Client: The target is an FeS cluster biogenesis domain-containing protein from Bacillaceae: MSVNITFTDAAKEMLTPIVAESGRQLKLKYDTNGCGCLVDGVPALWLVDEADEDDLAVETNFVPVLLERSRLIFFDETMTIDVKPGTTVFQLKSPGQMLNGHMPLVKVGSGDER

The starting design is a 70-residue minibinder: SLFYMMFLKQMRIYRKFYKLFEEMKKEGNFDKKLLREIYKEFKERFKGFEKIFKKEIRELSKLFEELLNQ

How does it sit on the target?

Consultant: All structures and binding effects here are computed, not measured, and may be mistaken. The binder mainly uses two helices. On helix 1, Phe17 and Leu20 cover the target's hydrophobic Ile73–Phe74 patch, Arg12 and Lys16 form salt bridges with target Asp76, and Lys9 pairs with target Asp40. On helix 2, Leu34, Glu41 and Arg45 lie along target Arg69, Ser70, Arg71 and Phe74. Binder Met6 and Phe49 meet a target loop at Leu38.

Client: What do Q10I and K16L do together in helix 1?

Consultant: The modelled interface holds about level, so the starting design remains the current lead. Binder position 10 has no lasting contact either way. Lys16 hydrogen-bonds to the backbone of target Ile73 and Phe75 besides pairing with Asp76, whereas Leu16 rests against Ile73 and Phe74 in a different pose. Hydrophobic packing may offset the lost polar contacts.

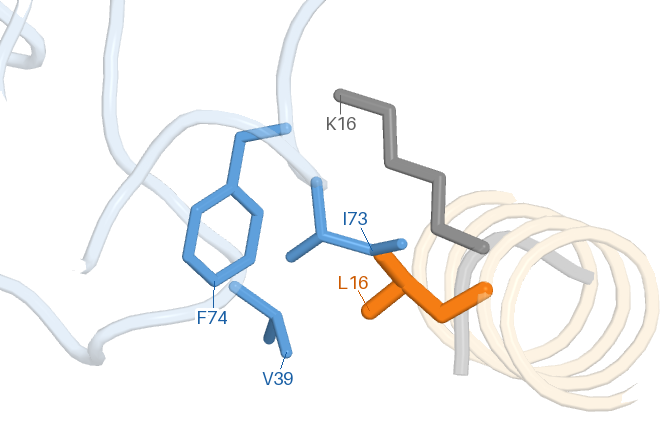
K16L near target Val39, Ile73 and Phe74, old binder overlaid on the new pose, with the old side chain gray, the new orange and target residues blue. In every panel, a dashed line is a polar contact in that particular model; a bond that most other predictions lack is treated as absent in the text.

Client: And E41N, in helix 2?

Consultant: The modelled interface improves greatly, and this mutant becomes the current lead. Binder Glu41 forms a salt bridge with target Arg71. The shorter, neutral Asn41 instead hydrogen-bonds to both the side chain and backbone of target Ser70, still touching Phe74. Binder Ile38 also reaches Ser70, although Lys16 loses its salt bridge. An amide can both donate and accept hydrogen bonds, which probably suits this serine.

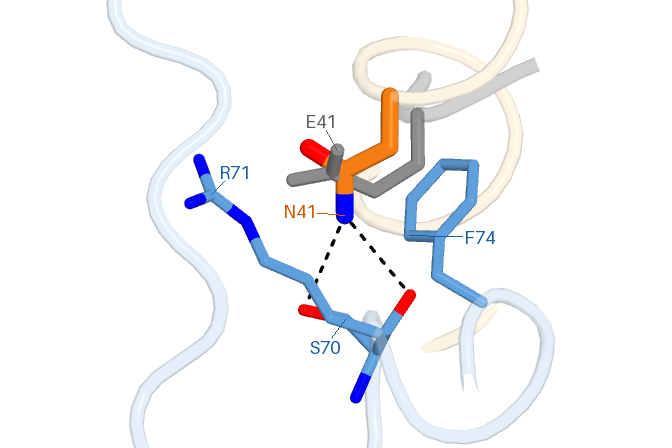
E41N with target Ser70, Arg71 and Phe74.

Client: How does the mutant with I13M and K16R fare?

Consultant: Its modelled interface deteriorates sharply. In the current lead, Ile13 grazes target Phe74 while Lys16 bonds to the neighbouring target backbone. The mutant cannot be placed reliably, so there are no new contacts to interpret, and neither swap can be blamed alone.

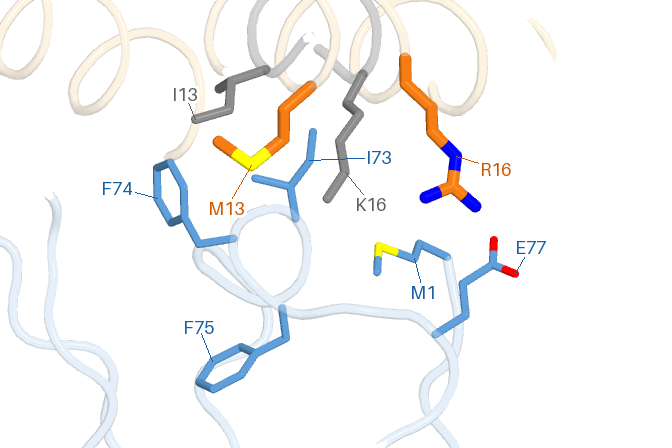
K16R and I13M overlaid on the earlier pose, with target Met1, Ile73, Phe74, Phe75 and Glu77.

Client: What about K16G with L34D?

Consultant: There is a large deterioration in the modelled interface, and no dependable pose. Glycine removes the binder amine that bonds to the backbone of target Ile73 and Phe75, and it tends to loosen helices. Aspartate puts a charge where binder Leu34 leans on target Arg69 and Ser70. Either could be responsible.

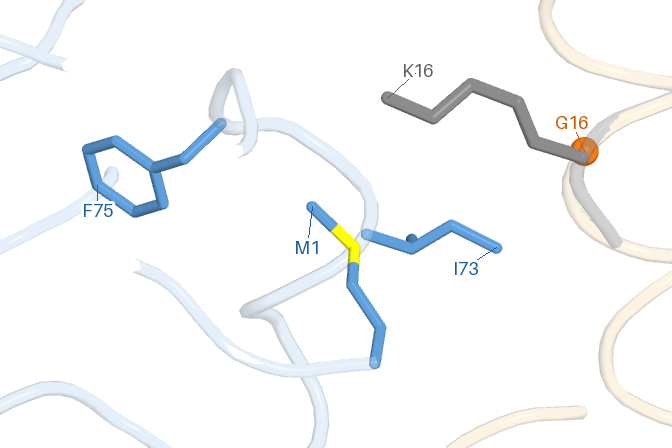
K16G overlaid on the earlier pose, with target Met1, Ile73 and Phe75.

Client: What does F17Y do in helix 1?

Consultant: The modelled interface deteriorates. Both rings sit against target Ile73 and Phe74, and the mutant even gains contacts, from binder Lys16 to target Asp76 and binder Glu37 to target Ser70. The contacts therefore don't explain the result. Possibly the added hydroxyl is costly to bury beside a hydrophobic patch.

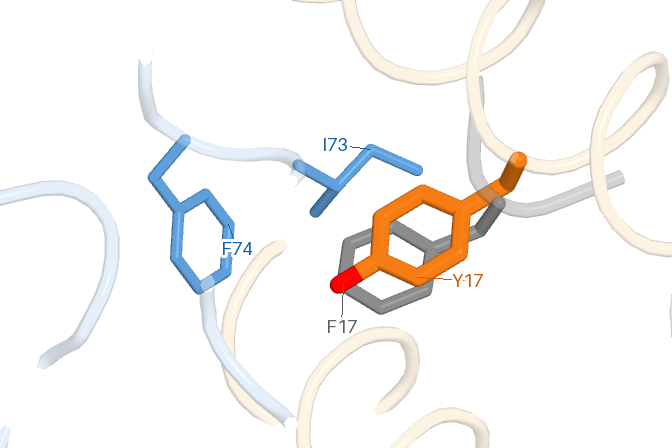
F17Y with target Ile73 and Phe74.

Client: And R45E together with L68M?

Consultant: With these the modelled interface improves, and both swaps join E41N in the current lead. Binder Arg45, on helix 2, pairs with target Asp40 and contacts Tyr30 and Phe74. Glu45 gives up that salt bridge but keeps the Tyr30 hydrogen bond and Phe74 packing, and adds hydrogen bonds to the target backbone at Asn33 and Gly41. Binder Asn41 now bonds to target Arg71, and binder Lys16 regains target Asp76. Position 68, on helix 3, has no steady contact before or after, so Glu45 seems the likelier cause, though this pair cannot establish that.

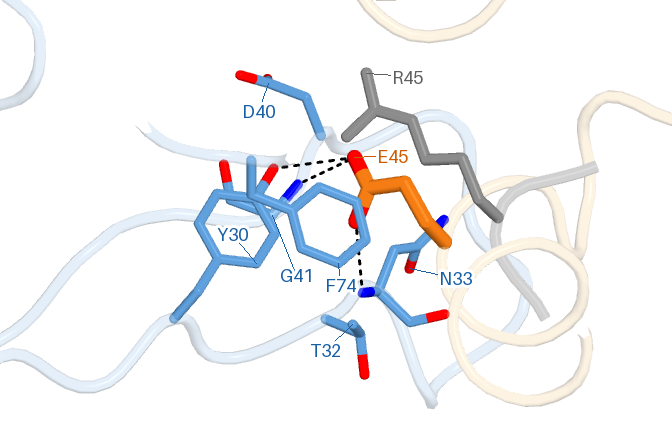
R45E with target Tyr30, Thr32, Asn33, Asp40, Gly41 and Phe74.

Client: What happens with I13M alone?

Consultant: It makes the modelled interface deteriorate. Either side chain touches target Phe74, but with methionine, binder Glu45 and Lys47 lose their hydrogen bonds to target Asn33, and Glu45 sits near the like charge of target Asp40. The longer, unbranched side chain may subtly change how the helices are seated.

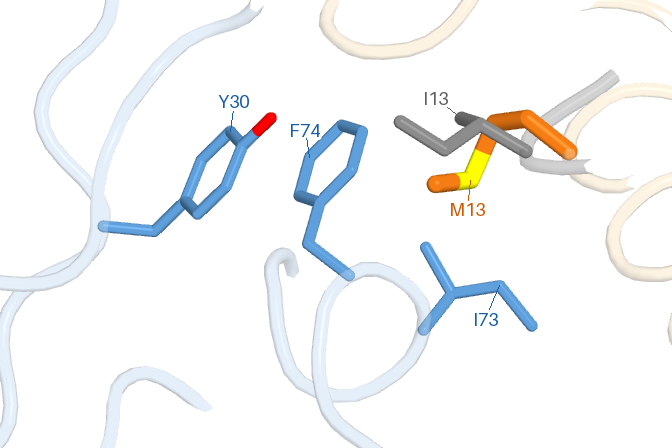
I13M with target Tyr30, Ile73 and Phe74.

Client: How about K47Y, at the end of helix 2?

Consultant: The modelled interface deteriorates here. Binder Lys47 touches target Gly36 and bonds through its own backbone to target Asn33, while Tyr47 finds no stable partner. On helix 1, new hydrogen bonds form to target Tyr30 and Gln97, but contacts with Leu38, Asp40 and the Ile73 backbone are lost, apparently a poor exchange.

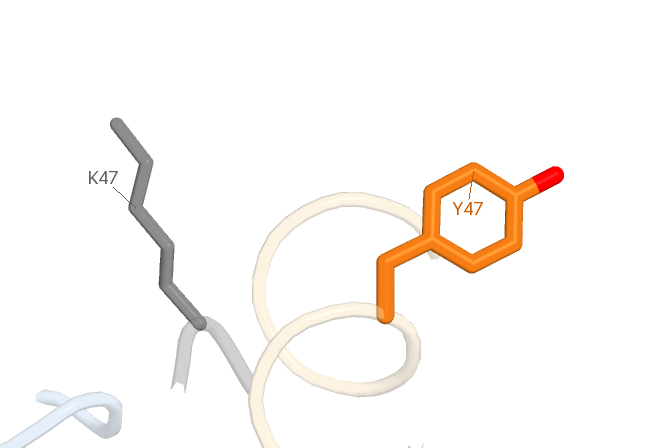
K47Y, with the old binder overlaid on the new pose and no target residue near enough to draw.

Client: What comes of K9L with E45L?

Consultant: A steep deterioration of the modelled interface. Binder Lys9 pairs with target Asp40 and bonds to the Gly41 backbone, but Leu9 makes no lasting contact. Leu45 cannot form glutamate's hydrogen bonds and lies against target Leu38, Val39 and Phe74 in a shifted pose. This polar region seems to need hydrogen-bonding partners, though the swaps' shares are unclear.

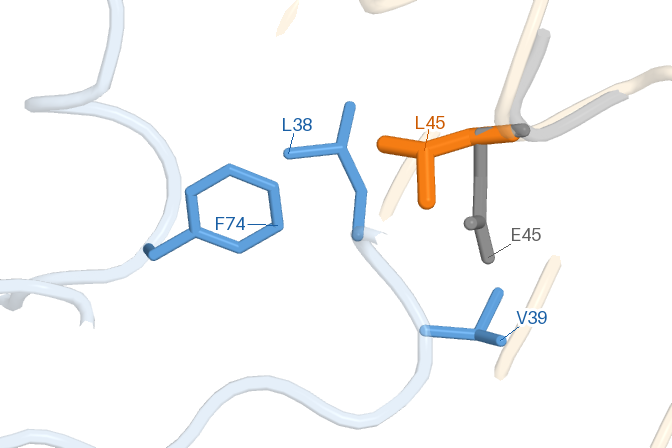
E45L with target Leu38, Val39 and Phe74, the old binder overlaid on the new pose.

Client: And E45G by itself?

Consultant: The modelled interface deteriorates severely, with no trustworthy pose. Glycine has no side chain to reach target Tyr30, Phe74 or the Asn33 and Gly41 backbone. That suggests binder Glu45 is an anchor, although a more flexible helix 2 could also contribute.

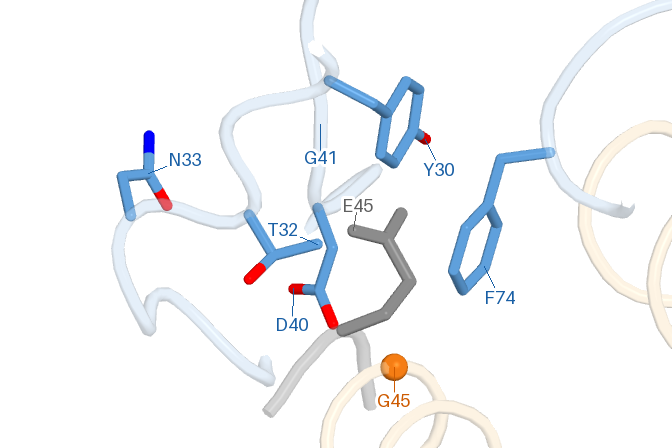
E45G with target Tyr30, Thr32, Asn33, Asp40, Gly41 and Phe74.

Client: What if K9F is combined with K47A?

Consultant: Then the modelled interface deteriorates greatly. Binder Phe9 only brushes target Val39, where lysine engages Asp40 and Gly41, and binder Ala47 loses hold of target Asn33 and Gly36. The pose moves, and binder Glu44 and Glu45 lose contacts too. Together, the lysines may help keep this design aligned.

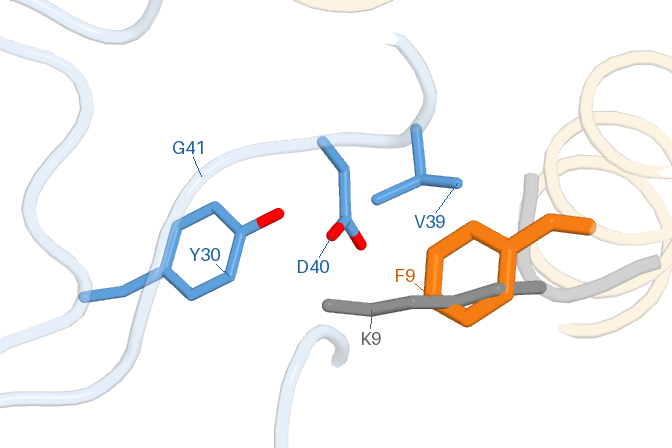
K9F with target Tyr30, Val39, Asp40 and Gly41.

Client: How do E44Q and G48Y work out?

Consultant: The modelled interface deteriorates by a wide margin. Binder Glu44 hydrogen-bonds to target Thr32 and pairs with Arg71, whereas Gln44 merely skims Leu38. In the binder's loop, Gly48 lies lightly against target Gly36 to Leu38, while Tyr48 presses on Leu38, Val39 and Asp40 in a displaced pose. Lost charge, added bulk or both may be the cause.

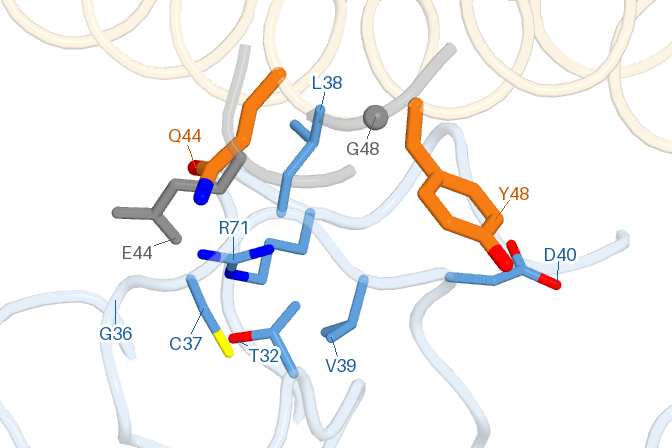
G48Y and E44Q with target Thr32, Gly36 to Asp40, and Arg71.

Client: What does F17Y do now that the current lead carries Glu45 and Met68?

Consultant: This time the modelled interface deteriorates drastically. Binder Phe17 covers target Ile73 and Phe74, but the tyrosine mutant has no reliable placement. Both backgrounds thus point to a preference for a wholly nonpolar ring.

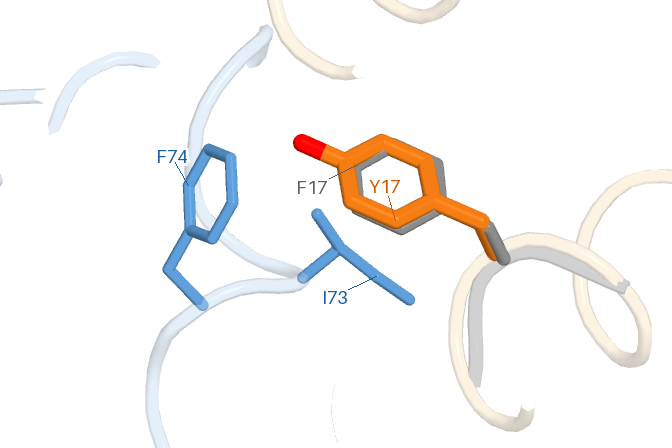
F17Y overlaid on the earlier pose, with target Ile73 and Phe74.

Client: And N41E with E45R, restoring the starting residues there?

Consultant: That brings a large deterioration in the modelled interface. Binder Glu41 and Arg45 form salt bridges with target Arg71 and Asp40 respectively, but these positions lose their hydrogen bonds to target Ser70, Tyr30, Asn33 and Gly41. Well-placed hydrogen bonds appear to matter more here than matching opposite charges.

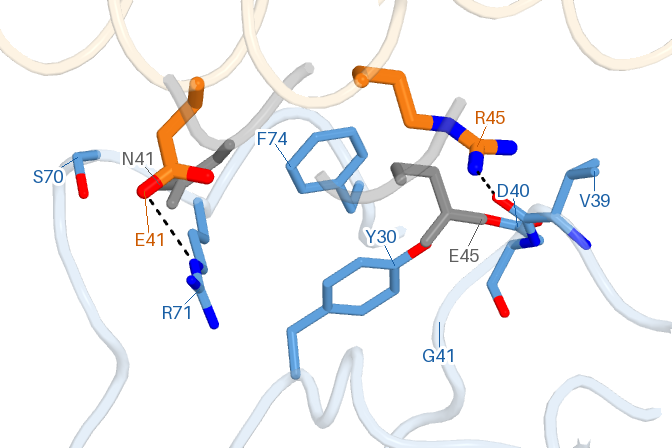
E45R and N41E with target Tyr30, Val39, Asp40, Gly41, Ser70, Arg71 and Phe74.

Client: What about R12P?

Consultant: The modelled interface deteriorates heavily, and no convincing pose emerges. Proline cannot make binder Arg12's salt bridge to target Asp76. It also lacks the backbone NH that a helix relies on, so it probably distorts helix 1.

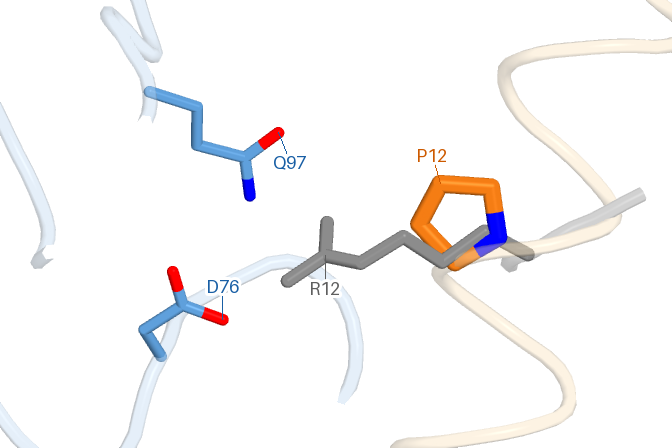
R12P with target Asp76 and Gln97.

Client: How does E45Q with K47N compare?

Consultant: Its modelled interface deteriorates sharply. Binder Gln45 keeps the hydrogen bond to target Tyr30 and touches Phe74, but misses the Asn33 and Gly41 backbone. Binder Asn47 loses lysine's contacts, and Phe17 comes off target Phe74. A carboxylate may accept backbone hydrogen bonds better than an amide, but the swap at 47 could matter too.

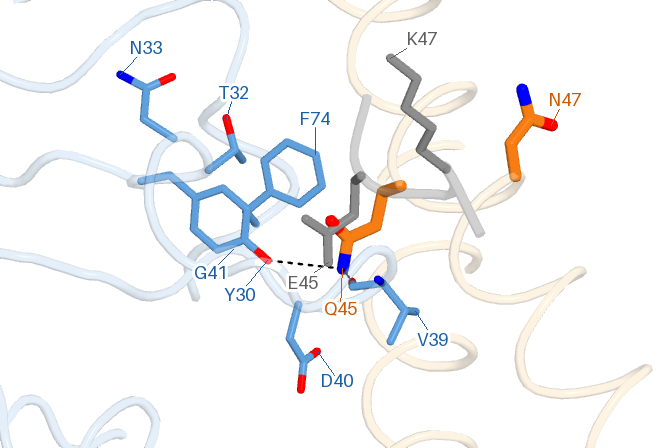
E45Q and K47N with target Tyr30, Thr32, Asn33, Val39, Asp40, Gly41 and Phe74.

Client: And F49S, in the loop after helix 2?

Consultant: The modelled interface improves, making this mutant the current lead. Binder Phe49 touches target Leu38 and Val39, and Ser49 only Leu38. However, helix 1 gains contacts with that target loop: Phe3 meets Leu38, Lys9 meets Val39, and Gln10 hydrogen-bonds to the Leu38 backbone. A smaller residue may let the loop settle against helix 1, outweighing the loss of Lys9's salt bridge to target Asp40 and Glu45's bond to target Asn33.

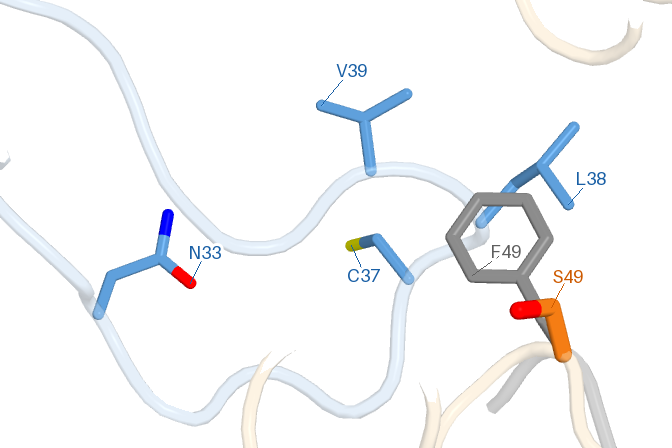
F49S with target Asn33, Cys37, Leu38 and Val39.

Client: What does E45R do alone?

Consultant: It causes the modelled interface to deteriorate. Binder Glu45 hydrogen-bonds to target Tyr30 and the backbone of Asp40 and Gly41, despite Asp40's nearby negative charge. Arg45 trades those bonds for a salt bridge with Asp40, and binder Phe3, Met6 and Lys9 lose packing against target Leu38 or Val39. This isolates position 45 and supports glutamate, probably because it accepts hydrogen bonds where arginine's side chain can only donate.

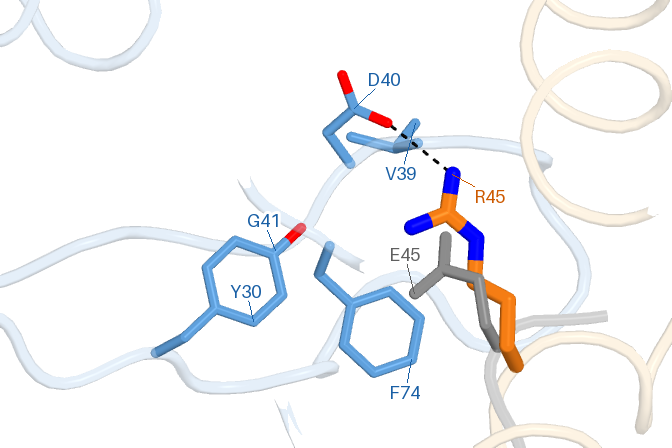
E45R with target Tyr30, Val39, Asp40, Gly41 and Phe74.

Client: Which design ranks best overall?

Consultant: The one carrying E41N, R45E, F49S and L68M, whose modelled interface improves greatly on the start: SLFYMMFLKQMRIYRKFYKLFEEMKKEGNFDKKLLREIYKNFKEEFKGSEKIFKKEIRELSKLFEELMNQ

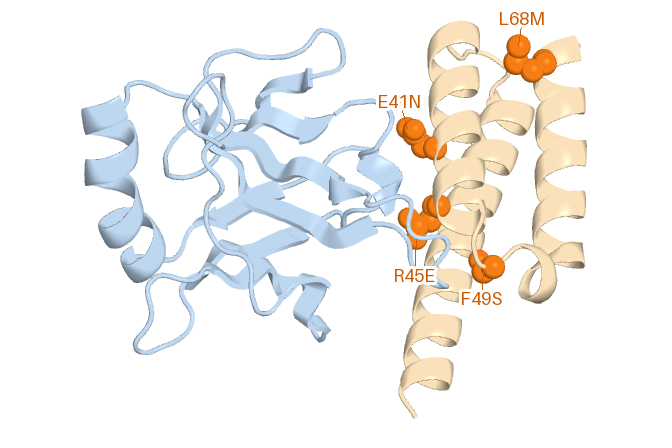
The whole final complex, target pale blue and binder pale orange, with side chains that differ from the start as orange spheres.

Client: So what does this target want from a binder?

Consultant: The predictions favor nonpolar cover for target Ile73 and Phe74, supplied by binder Ile13, Phe17 and Leu20. Beside them, binder Arg12 and Lys16 offer positive charge to target Asp76, although a mutant with Leu16 holds level in another pose.

On helix 2 they favor hydrogen bonding: a short amide at 41 for target Ser70 and Arg71, and glutamate at 45 for target Tyr30 and the backbone around Gly41. Binder Glu44 adds contacts with target Thr32 and Arg71, though no mutant isolates it. Serine at 49 is preferred to phenylalanine, apparently leaving room for helix 1 to meet target Leu38 and Val39. Nothing shows that binder Met68 helps.

They disfavor tyrosine at binder positions 17 and 47, methionine at 13, proline at 12, and glycine or arginine at 45. Above all, they argue against choosing residues 41 and 45 by opposite charge alone, since at both the favored side chain forgoes a salt bridge and makes hydrogen bonds instead.